Student: How does a binder grip a site that mixes greasy side chains with positive charges? The target is a TipAS antibiotic-recognition domain-containing protein from Pseudonocardiaceae: MQPDTPSSIHRLDPDEAVQDATALVGHLDPDSTERLDGSQHPTPARLGHDWNRISATIADFCAARVPVDDARVQEVIHDHYRWICHFWTPDRDSYVRLANLYVNQPKFRKRIERKKPAGTATYLKDAMLAYASTHLH

The starting design is an 88-residue minibinder: QKLFNISLKEAKKIIKLFIKAYKRILKIFDKMEKEAKKLLKEEEEEEEEEEEELEELVFFIKDEKDNFEDMFDAILAPLLVILEEMKQ

Structure prediction before any mutation:
């Protein structure tokens, strides 16, 4: 419990609002909600934690200049793919569109690269393209 | 072709509600930061210990806002791909 927290902070829980938005996305794709097995939906904290871990790990591989087709990189991209499956089940073309969106839309590129090496968004895209080529249809 | 159980019109409405909720939450973070900074300004001439606690509160609010923005954009990207595919 945080001591001396202003009461206005307790009136709104950002994690609860993100959970509501995530549940809304799950309504768009029933298969996505079934993959949330056990708890129905991942909590906003779990979603954020997993995204942070995946994106930070990719940034580390980028800094180390590990080839995108390295098995360790592709294992993390599989984690990313499963993270995306909370929303819908992308086919090859859809996953490639997402990869390109990460780089081509400055808003997403800048957010992915915040506090990370330059080129991290392009590295993520290239790793996703390799994954799509070998694992998706 | 319909890729989901709902229409394109309904999908657009759901995504717009998601964006609206996001903007509301950002305004609340900004309001919380403004109020915390106001309290900090009022305490600068009174007590050092309360000043430090309020400085920590301001940093906490800013950090949580950044984390929220990171998460929102991570979620928004796949939603935009879904929306574009539903237009097909």
């Amino acid at each position: 419990m945080q001591p001396d927290t202003p009461s206005s902070i307790h009136r709104l829980d950002p994690d609860e609002a993100v959970q509501d938005a995530t549940a809304l996305v799950g309504h768009l794709d029933p298969d996505s909600t079934e993959r949330l097995d056990g708890s129905q939906h991942p909590t906003p904290a779990r979603l954020g934690h997993d995204w942070n871990r995946i994106s930070a790990t990719i940034a580390d591989f980028c800094a180390a200049r590990v080839p995108v087709d390295d098995a360790r990189v592709q294992e993390v991209i599989h984690d990313h793919y499963r993270w995306i499956c909370h929303f819908w089940t992308p086919d090859r073309d859809s996953y490639v569109r997402l990869a390109n969106l990460y780089v081509n839309q400055p808003k997403f590129r800048k957010r992915i690269e915040r506090k990370k090496p330059a080129g991290t968004a392009t590295y993520l895209k290239d790793a996703m393209l390799a994954y799509a080529s070998t694992h998706l249809h | 072709q319909k890729l989901f159980n709902i229409s394109l019109k309904e999908a657009k409405k759901i995504i717009k509600l998601f964006i609206k909720a996001y903007k509301r939450i950002l305004k609340i973070f900004d309001k919380m930061e403004k109020e915390a900074k106001k309290l900090l300004k009022e305490e600068e001439e009174e007590e050092e210990e309360e000043e430090e606690e309020l400085e920590e509160l301001v940093f906490f609010i800013k950090d949580e806002k950044d984390n929220f923005e990171d998460m929102f954009d991570a979620i928004l990207a796949p939603l935009l791909v879904i929306l574009e595919e539903m237009k097909q």

Tutor: The target presents aromatic rings, including Trp51, Trp83, Phe87, Trp88 and Phe108, alongside basic Arg97, Lys107, Arg111 and Arg114. The binder's second helix meets these, while its first lies against Leu12 through Leu24 of the target. All structures and binding effects here are computed and would need testing by experiment. Each step changes the parent, the best binder so far.

Student: What comes of Ile6 to Phe with Asp70 to Trp?

Tutor: The variant ranks far lower, with no reliable placement on the target. In the parent, loop residue Ile6 touches target Leu28, and Asp70 in the second helix forms salt bridges with target Arg111 and Arg114. Tryptophan removes that charge and adds bulk, but either change could be responsible.

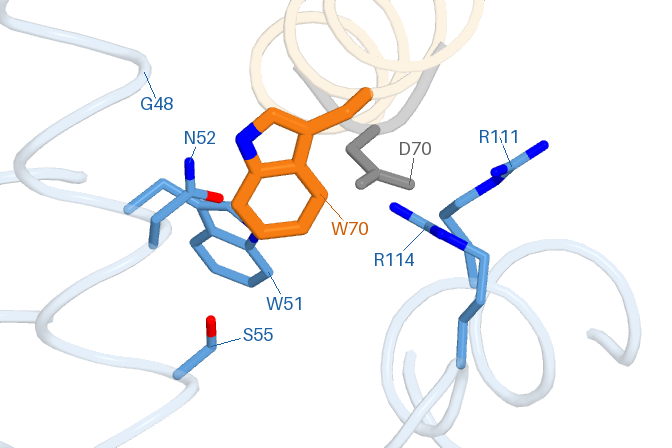
Asp70 to Trp, overlaid on the earlier pose near target Trp51, Arg111 and Arg114, with the old side chain gray, the new orange and target residues blue. Here and below, any dashes link polar atoms that lie close in one sampled model; some don't hold up in repeat predictions, and the text doesn't count them.

Student: And Ala74 to Pro with Glu85 to Leu, both in the second helix?

Tutor: This is predicted to bind worse. Ala74 nestles against target Trp51 and Trp83; proline keeps only Trp51 and may strain the helix. Leu85 touches target Trp88 and Ser94, but cannot reproduce glutamate's hydrogen bond to Ser94 or its salt bridge with Arg97.

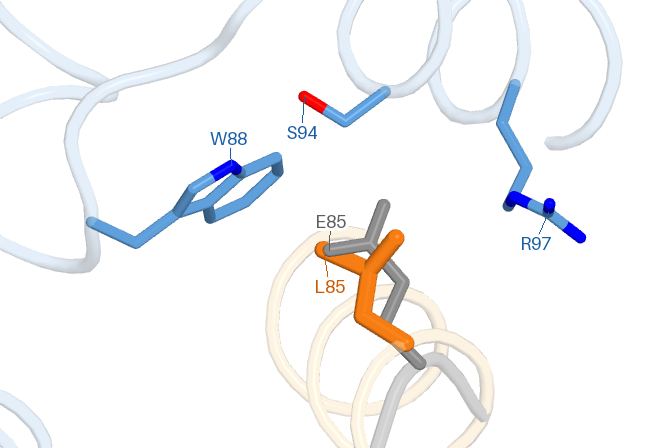
Glu85 to Leu beside target Trp88, Ser94 and Arg97.

Student: What about Phe29 to Tyr and Pro78 to Trp?

Tutor: The modelled interface deteriorates. Position 29, in the first helix, retains target Pro14. In the second, Pro78 sits against target Ile84, Phe87 and Trp88; tryptophan leaves Ile84 and reaches Val25 and Leu28. The binder shifts and its Asp70 loses Arg114, so the ring may be too large.

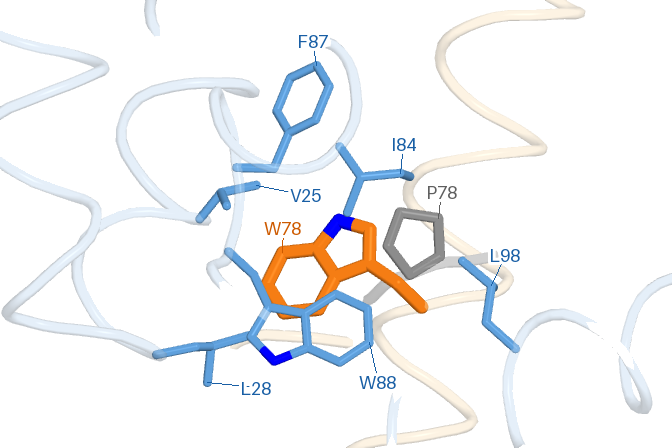
Pro78 to Trp among target Val25, Leu28, Ile84, Phe87 and Trp88.

Student: How do Ile14 to Phe and Met71 to Gln fare?

Tutor: They rank about level, so the parent stays. Phe14, in the first helix, touches target Leu24 as isoleucine does. In the second, polar Gln71 trades methionine's contacts with target Val18 and Pro44 for Gly48.

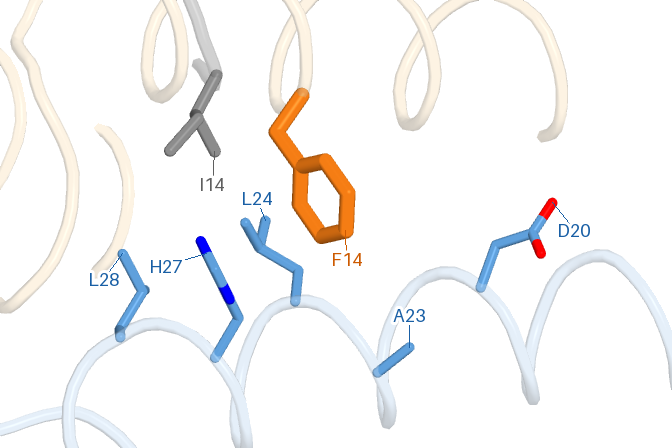
Ile14 to Phe near target Leu24, His27 and Leu28.

Student: Suppose we take Asp66 to Glu and Pro78 to Ile?

Tutor: That is predicted to bind better and becomes the parent. In the second helix, Asp66 merely touches target Arg114, whereas the longer glutamate forms salt bridges with Arg114 and Lys115. Ile78 keeps proline's hydrophobic partners, adds target Trp83 and restores a backbone NH to the helix. Both changes plausibly contribute.

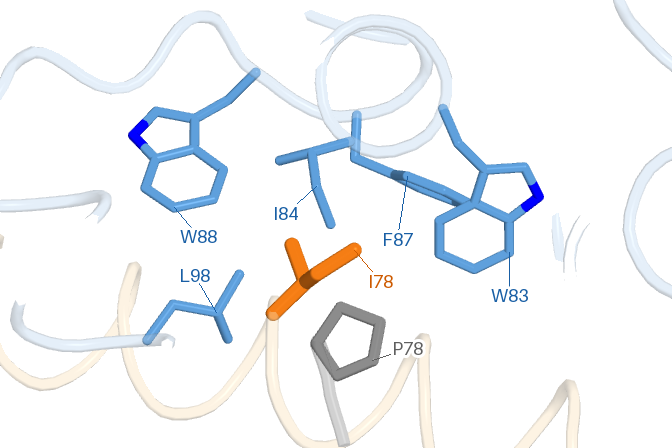
Pro78 to Ile among target Trp83, Ile84, Phe87 and Trp88.

Student: What follows from Glu66 to Leu with Ala74 to Gly?

Tutor: The pair underperforms badly in silico, and no dependable pose emerges. Leucine cannot pair with target Arg114 and Lys115 as glutamate does. Glycine removes the methyl group resting against target Trp51 and Trp83, and tends to loosen helices. Their effects cannot be separated.

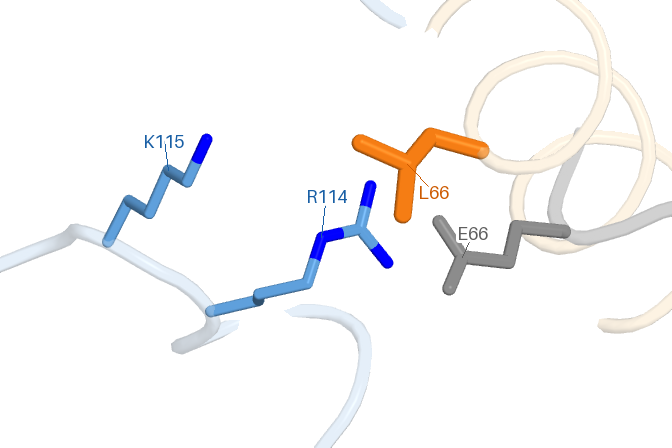
Glu66 to Leu near target Arg114 and Lys115.

Student: And Phe18 to Met with Met71 to His?

Tutor: The design ranks far lower. Met18, in the first helix, retains phenylalanine's contact with target Leu24. His71 keeps target Leu47 and Gly48 and hydrogen-bonds to the Gly48 backbone, but loses Pro44. Binder Ala74 also leaves Trp83, yet that happens harmlessly in the Gln71 variant, so the contacts hardly explain this large drop.

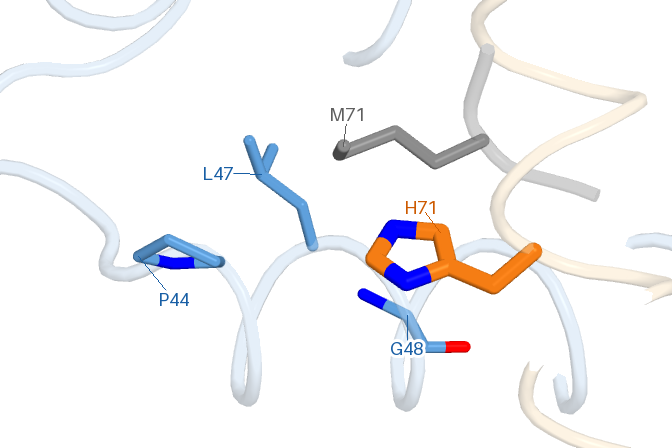
Met71 to His beside target Pro44, Leu47 and Gly48.

Student: What happens with Met32 to Ile and Asp70 to Gly?

Tutor: The ranking is essentially unchanged, and the parent stays. Position 32, in the first helix, loses a faint contact with target Ile9. Gly70 gives up both arginine salt bridges, but its backbone hydrogen-bonds to target Trp51. Binder Glu69 takes over Arg114 from Glu66, so neighboring acids may cover for one another.

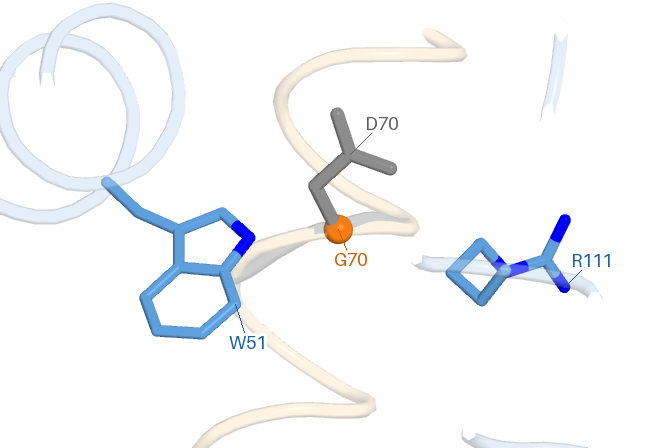
Asp70 to Gly near target Trp51 and Arg111, with the old binder overlaid on the new pose.

Student: How about Glu69 to Asp and Glu85 to Arg?

Tutor: Predicted binding is much worse, with no trustworthy pose. The parent's Glu69, in the second helix, pairs with target Arg111, and aspartate has less reach. Arg85 puts a positive charge where glutamate pairs with target Arg97. Repulsion is a plausible cause, though not isolated.

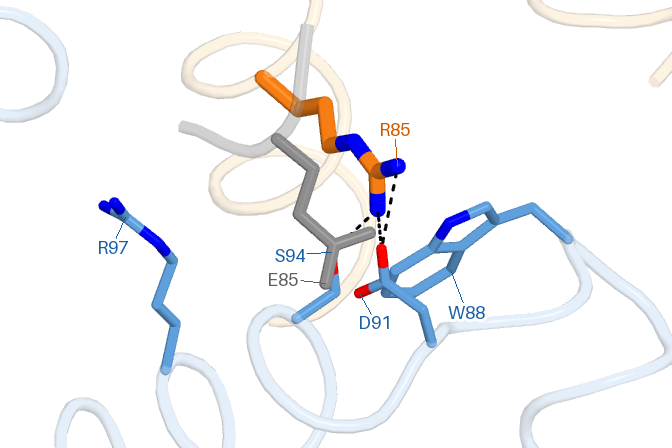
Glu85 to Arg near target Trp88, Asp91, Ser94 and Arg97.

Student: What do Asn67 to Lys and Asp70 to Glu do?

Tutor: They perform about like the parent in silico and are not kept. In the second helix, Asn67's hydrogen bond to target Asn52 becomes a glancing lysine contact. Glu70 still touches target Arg111 but swaps its arginine salt bridges for Lys116, while binder Glu69 again picks up Arg114.

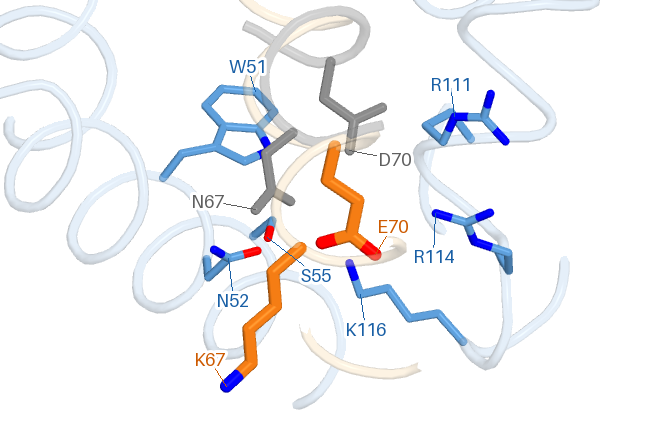
Asp70 to Glu and Asn67 to Lys near target Asn52, Arg111, Arg114 and Lys116.

Student: And Gln1 to Ser with Glu69 to Met?

Tutor: The modelled interface improves, and this becomes the parent. Neither residue at the binder's N-terminus makes a lasting target contact. Met69 gives up the salt bridge but still lies along target Arg111, whose hydrocarbon stem can suit a nonpolar partner. Binder Glu66 now pairs with Arg111 and releases Lys115. Methionine may relieve crowding among the acids, though serine could also contribute.

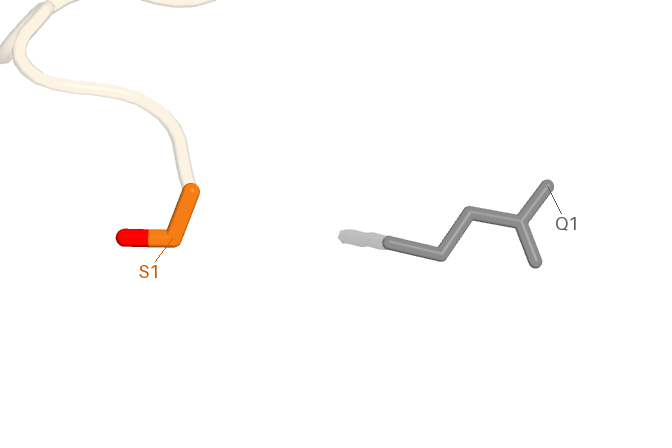
Gln1 to Ser, with the old binder overlaid on the new pose and no target residue close enough to draw.

Student: What of Phe18 to Leu and Arg24 to Gln, both in the first helix?

Tutor: The variant ranks lower. In this parent Phe18 rests against target Ala21, while leucine meets target Leu24 instead. Gln24 loses arginine's light touch on target Leu12. Both replacements of Phe18 accompany losses, suggesting its ring is useful, but neither comes alone.

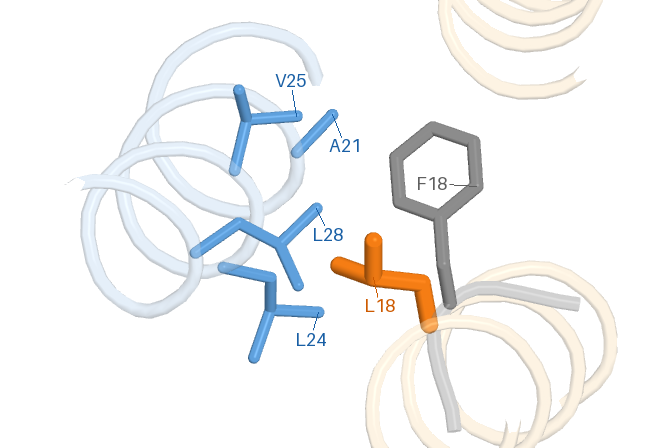
Phe18 to Leu near target Ala21 and Leu24, with the old binder overlaid on the new pose.

Student: Where do Ile25 to Val and Ile78 to Thr leave us?

Tutor: At about the same rank, with the parent retained. In the first helix, Ile25 sits against target Pro14, while the shorter valine only grazes Leu12, Pro14 and Ala17. Thr78 keeps target Ile84, Phe87 and Trp88 but loses Trp83. Binder Ile75 picks up Trp83, perhaps compensating.

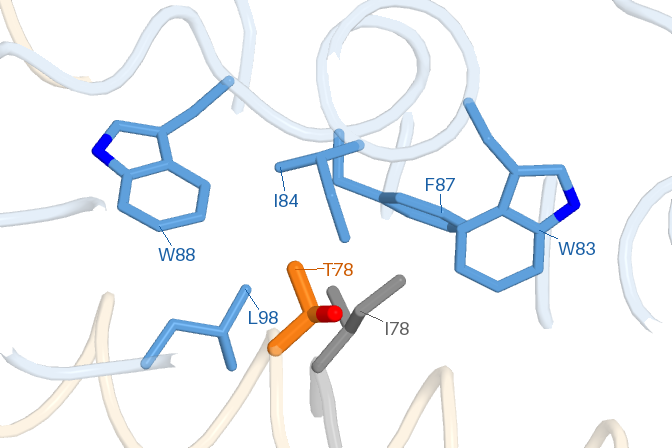
Ile78 to Thr among target Trp83, Ile84, Phe87 and Trp88.

Student: And Lys13 to Trp with Ile78 to Leu?

Tutor: This underperforms in silico. Position 13 has no lasting target contact with either side chain. Leu78 holds target Phe87 and Trp88 but loses Trp83 and Ile84. Isoleucine and threonine both branch close to the backbone, so that shape may fit better, although Trp13 could share the blame.

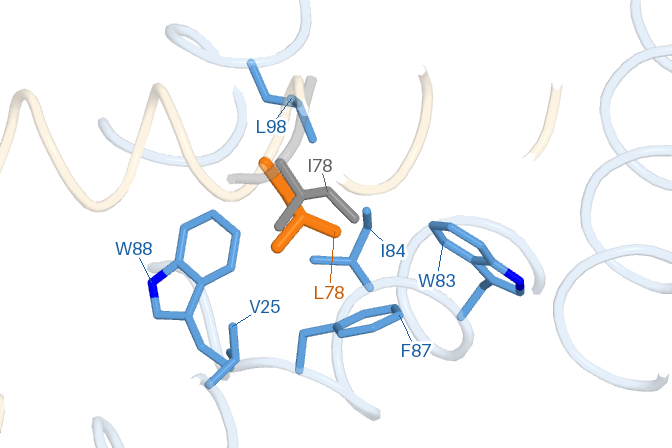
Ile78 to Leu among target Trp83, Ile84, Phe87 and Trp88.

Student: What results from Lys20 to Arg and Glu85 to Pro?

Tutor: The modelled interface deteriorates sharply. Position 20, in the first helix, stays clear of the target. Pro85 only brushes target Arg97, losing that salt bridge and the Ser94 hydrogen bond, and may disrupt the helix. It is the likelier cause.

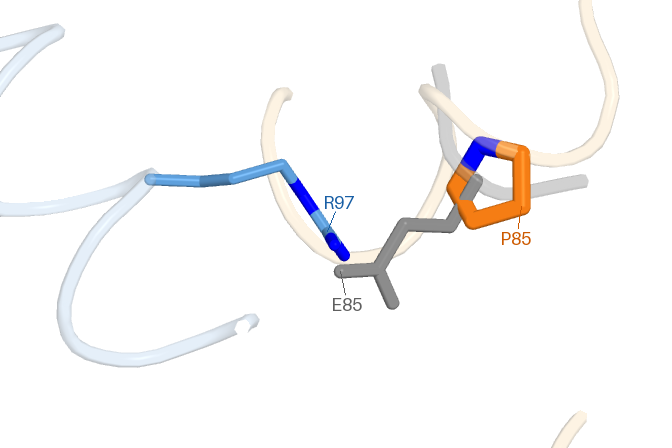
Glu85 to Pro beside target Arg97, with the old binder overlaid on the new pose.

Student: How does Asp70 to Glu fare with Leu76 to Ile?

Tutor: It is predicted to bind worse. Glu70 again trades the target's arginines for Lys116 as its charge partner. Ile76, in the second helix, keeps leucine's contact with target Phe108, but binder Asp73 loses that ring. Since Glu70 is tolerated earlier, suspicion leans toward Ile76, though the parent and accompanying change differ.

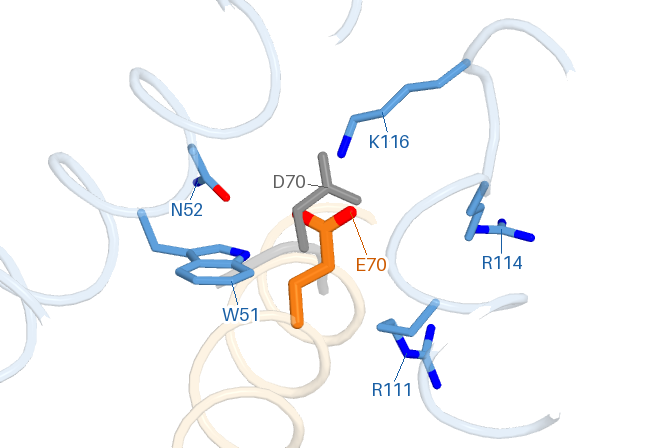
Asp70 to Glu near target Arg111, Arg114 and Lys116.

Student: What about Lys20 to Phe and Asp73 to Leu?

Tutor: The pair ranks lower. Neither Lys20 nor Phe20 steadily touches the target. In the second helix, Leu73 preserves contact with target Phe108 and Arg111 but forfeits aspartate's salt bridge to Lys107. That lost pairing may matter, as might Phe20.

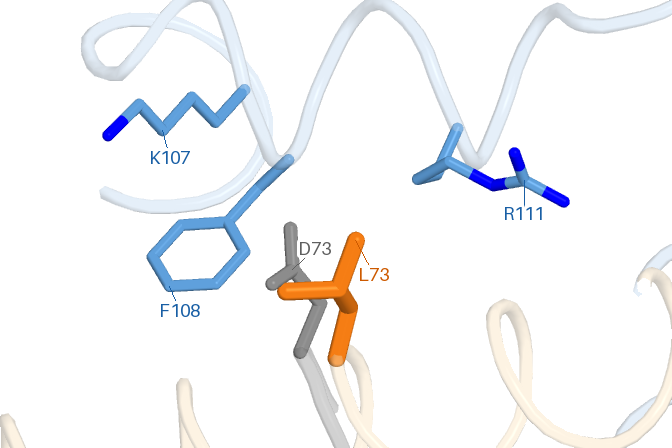
Asp73 to Leu beside target Lys107, Phe108 and Arg111.

Student: And Lys20 to Phe with Leu79 to Val?

Tutor: This underperforms in silico. Phe20 again finds no target partner, and the shorter Val79, in the second helix, loses leucine's slight contact with target Leu24. Such small contact differences explain little; Phe20, common to both losses, could affect the binder itself.

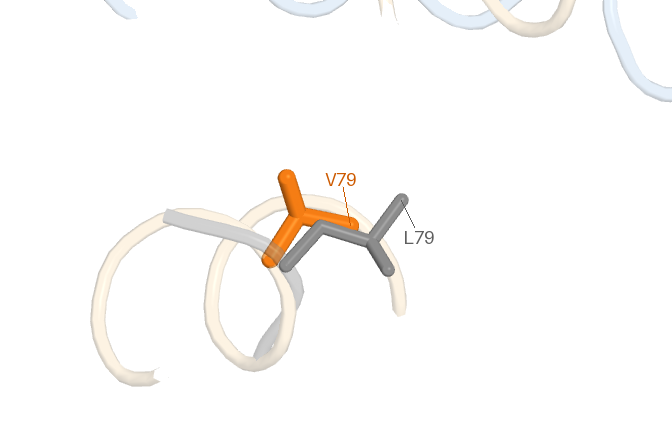
Leu79 to Val, with the old binder overlaid on the new pose and no target residue close enough to draw.

Student: Which design comes out best overall?

Tutor: The one carrying Gln1 to Ser, Asp66 to Glu, Glu69 to Met and Pro78 to Ile. It ranks above the start, with a confidently predicted interface: SKLFNISLKEAKKIIKLFIKAYKRILKIFDKMEKEAKKLLKEEEEEEEEEEEELEELVFFIKDEKENFMDMFDAILAILLVILEEMKQ

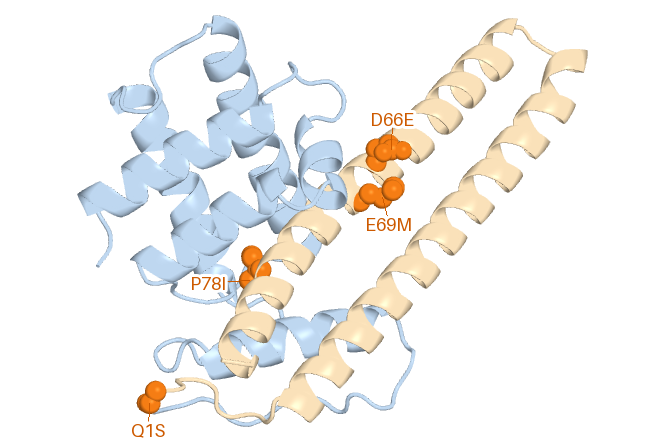
The whole final complex, with the target pale blue, the binder pale orange and side chains that differ from the start as orange spheres.

Student: So what does this target want from a binder?

Tutor: The predictions favor a helix with a compact hydrophobic middle and acids at either end, though paired changes leave individual credit uncertain. In the middle, they favor small Ala74 against target Trp51 and Trp83, and isoleucine, or perhaps threonine, at 78 against Ile84, Phe87 and Trp88. Binder Leu76, Ala77 and Leu80 cover target Phe108, Met71 meets Pro44 and Leu47, and Phe18 adds a ring against Ala21.

At one end, binder Glu66 and Asp70 pair with target Arg111 and Arg114, and Asp73 with Lys107. Not every position there needs charge, since 69 accepts methionine and 70 tolerates glycine. At the other end, Glu85 meets target Ser94 and Arg97, and every replacement accompanies a loss. The predictions argue against proline or glycine at 74, tryptophan at 70 or 78, leucine at 66, 73 or 78, and added aromatic rings at 13 or 20, where they find no partner.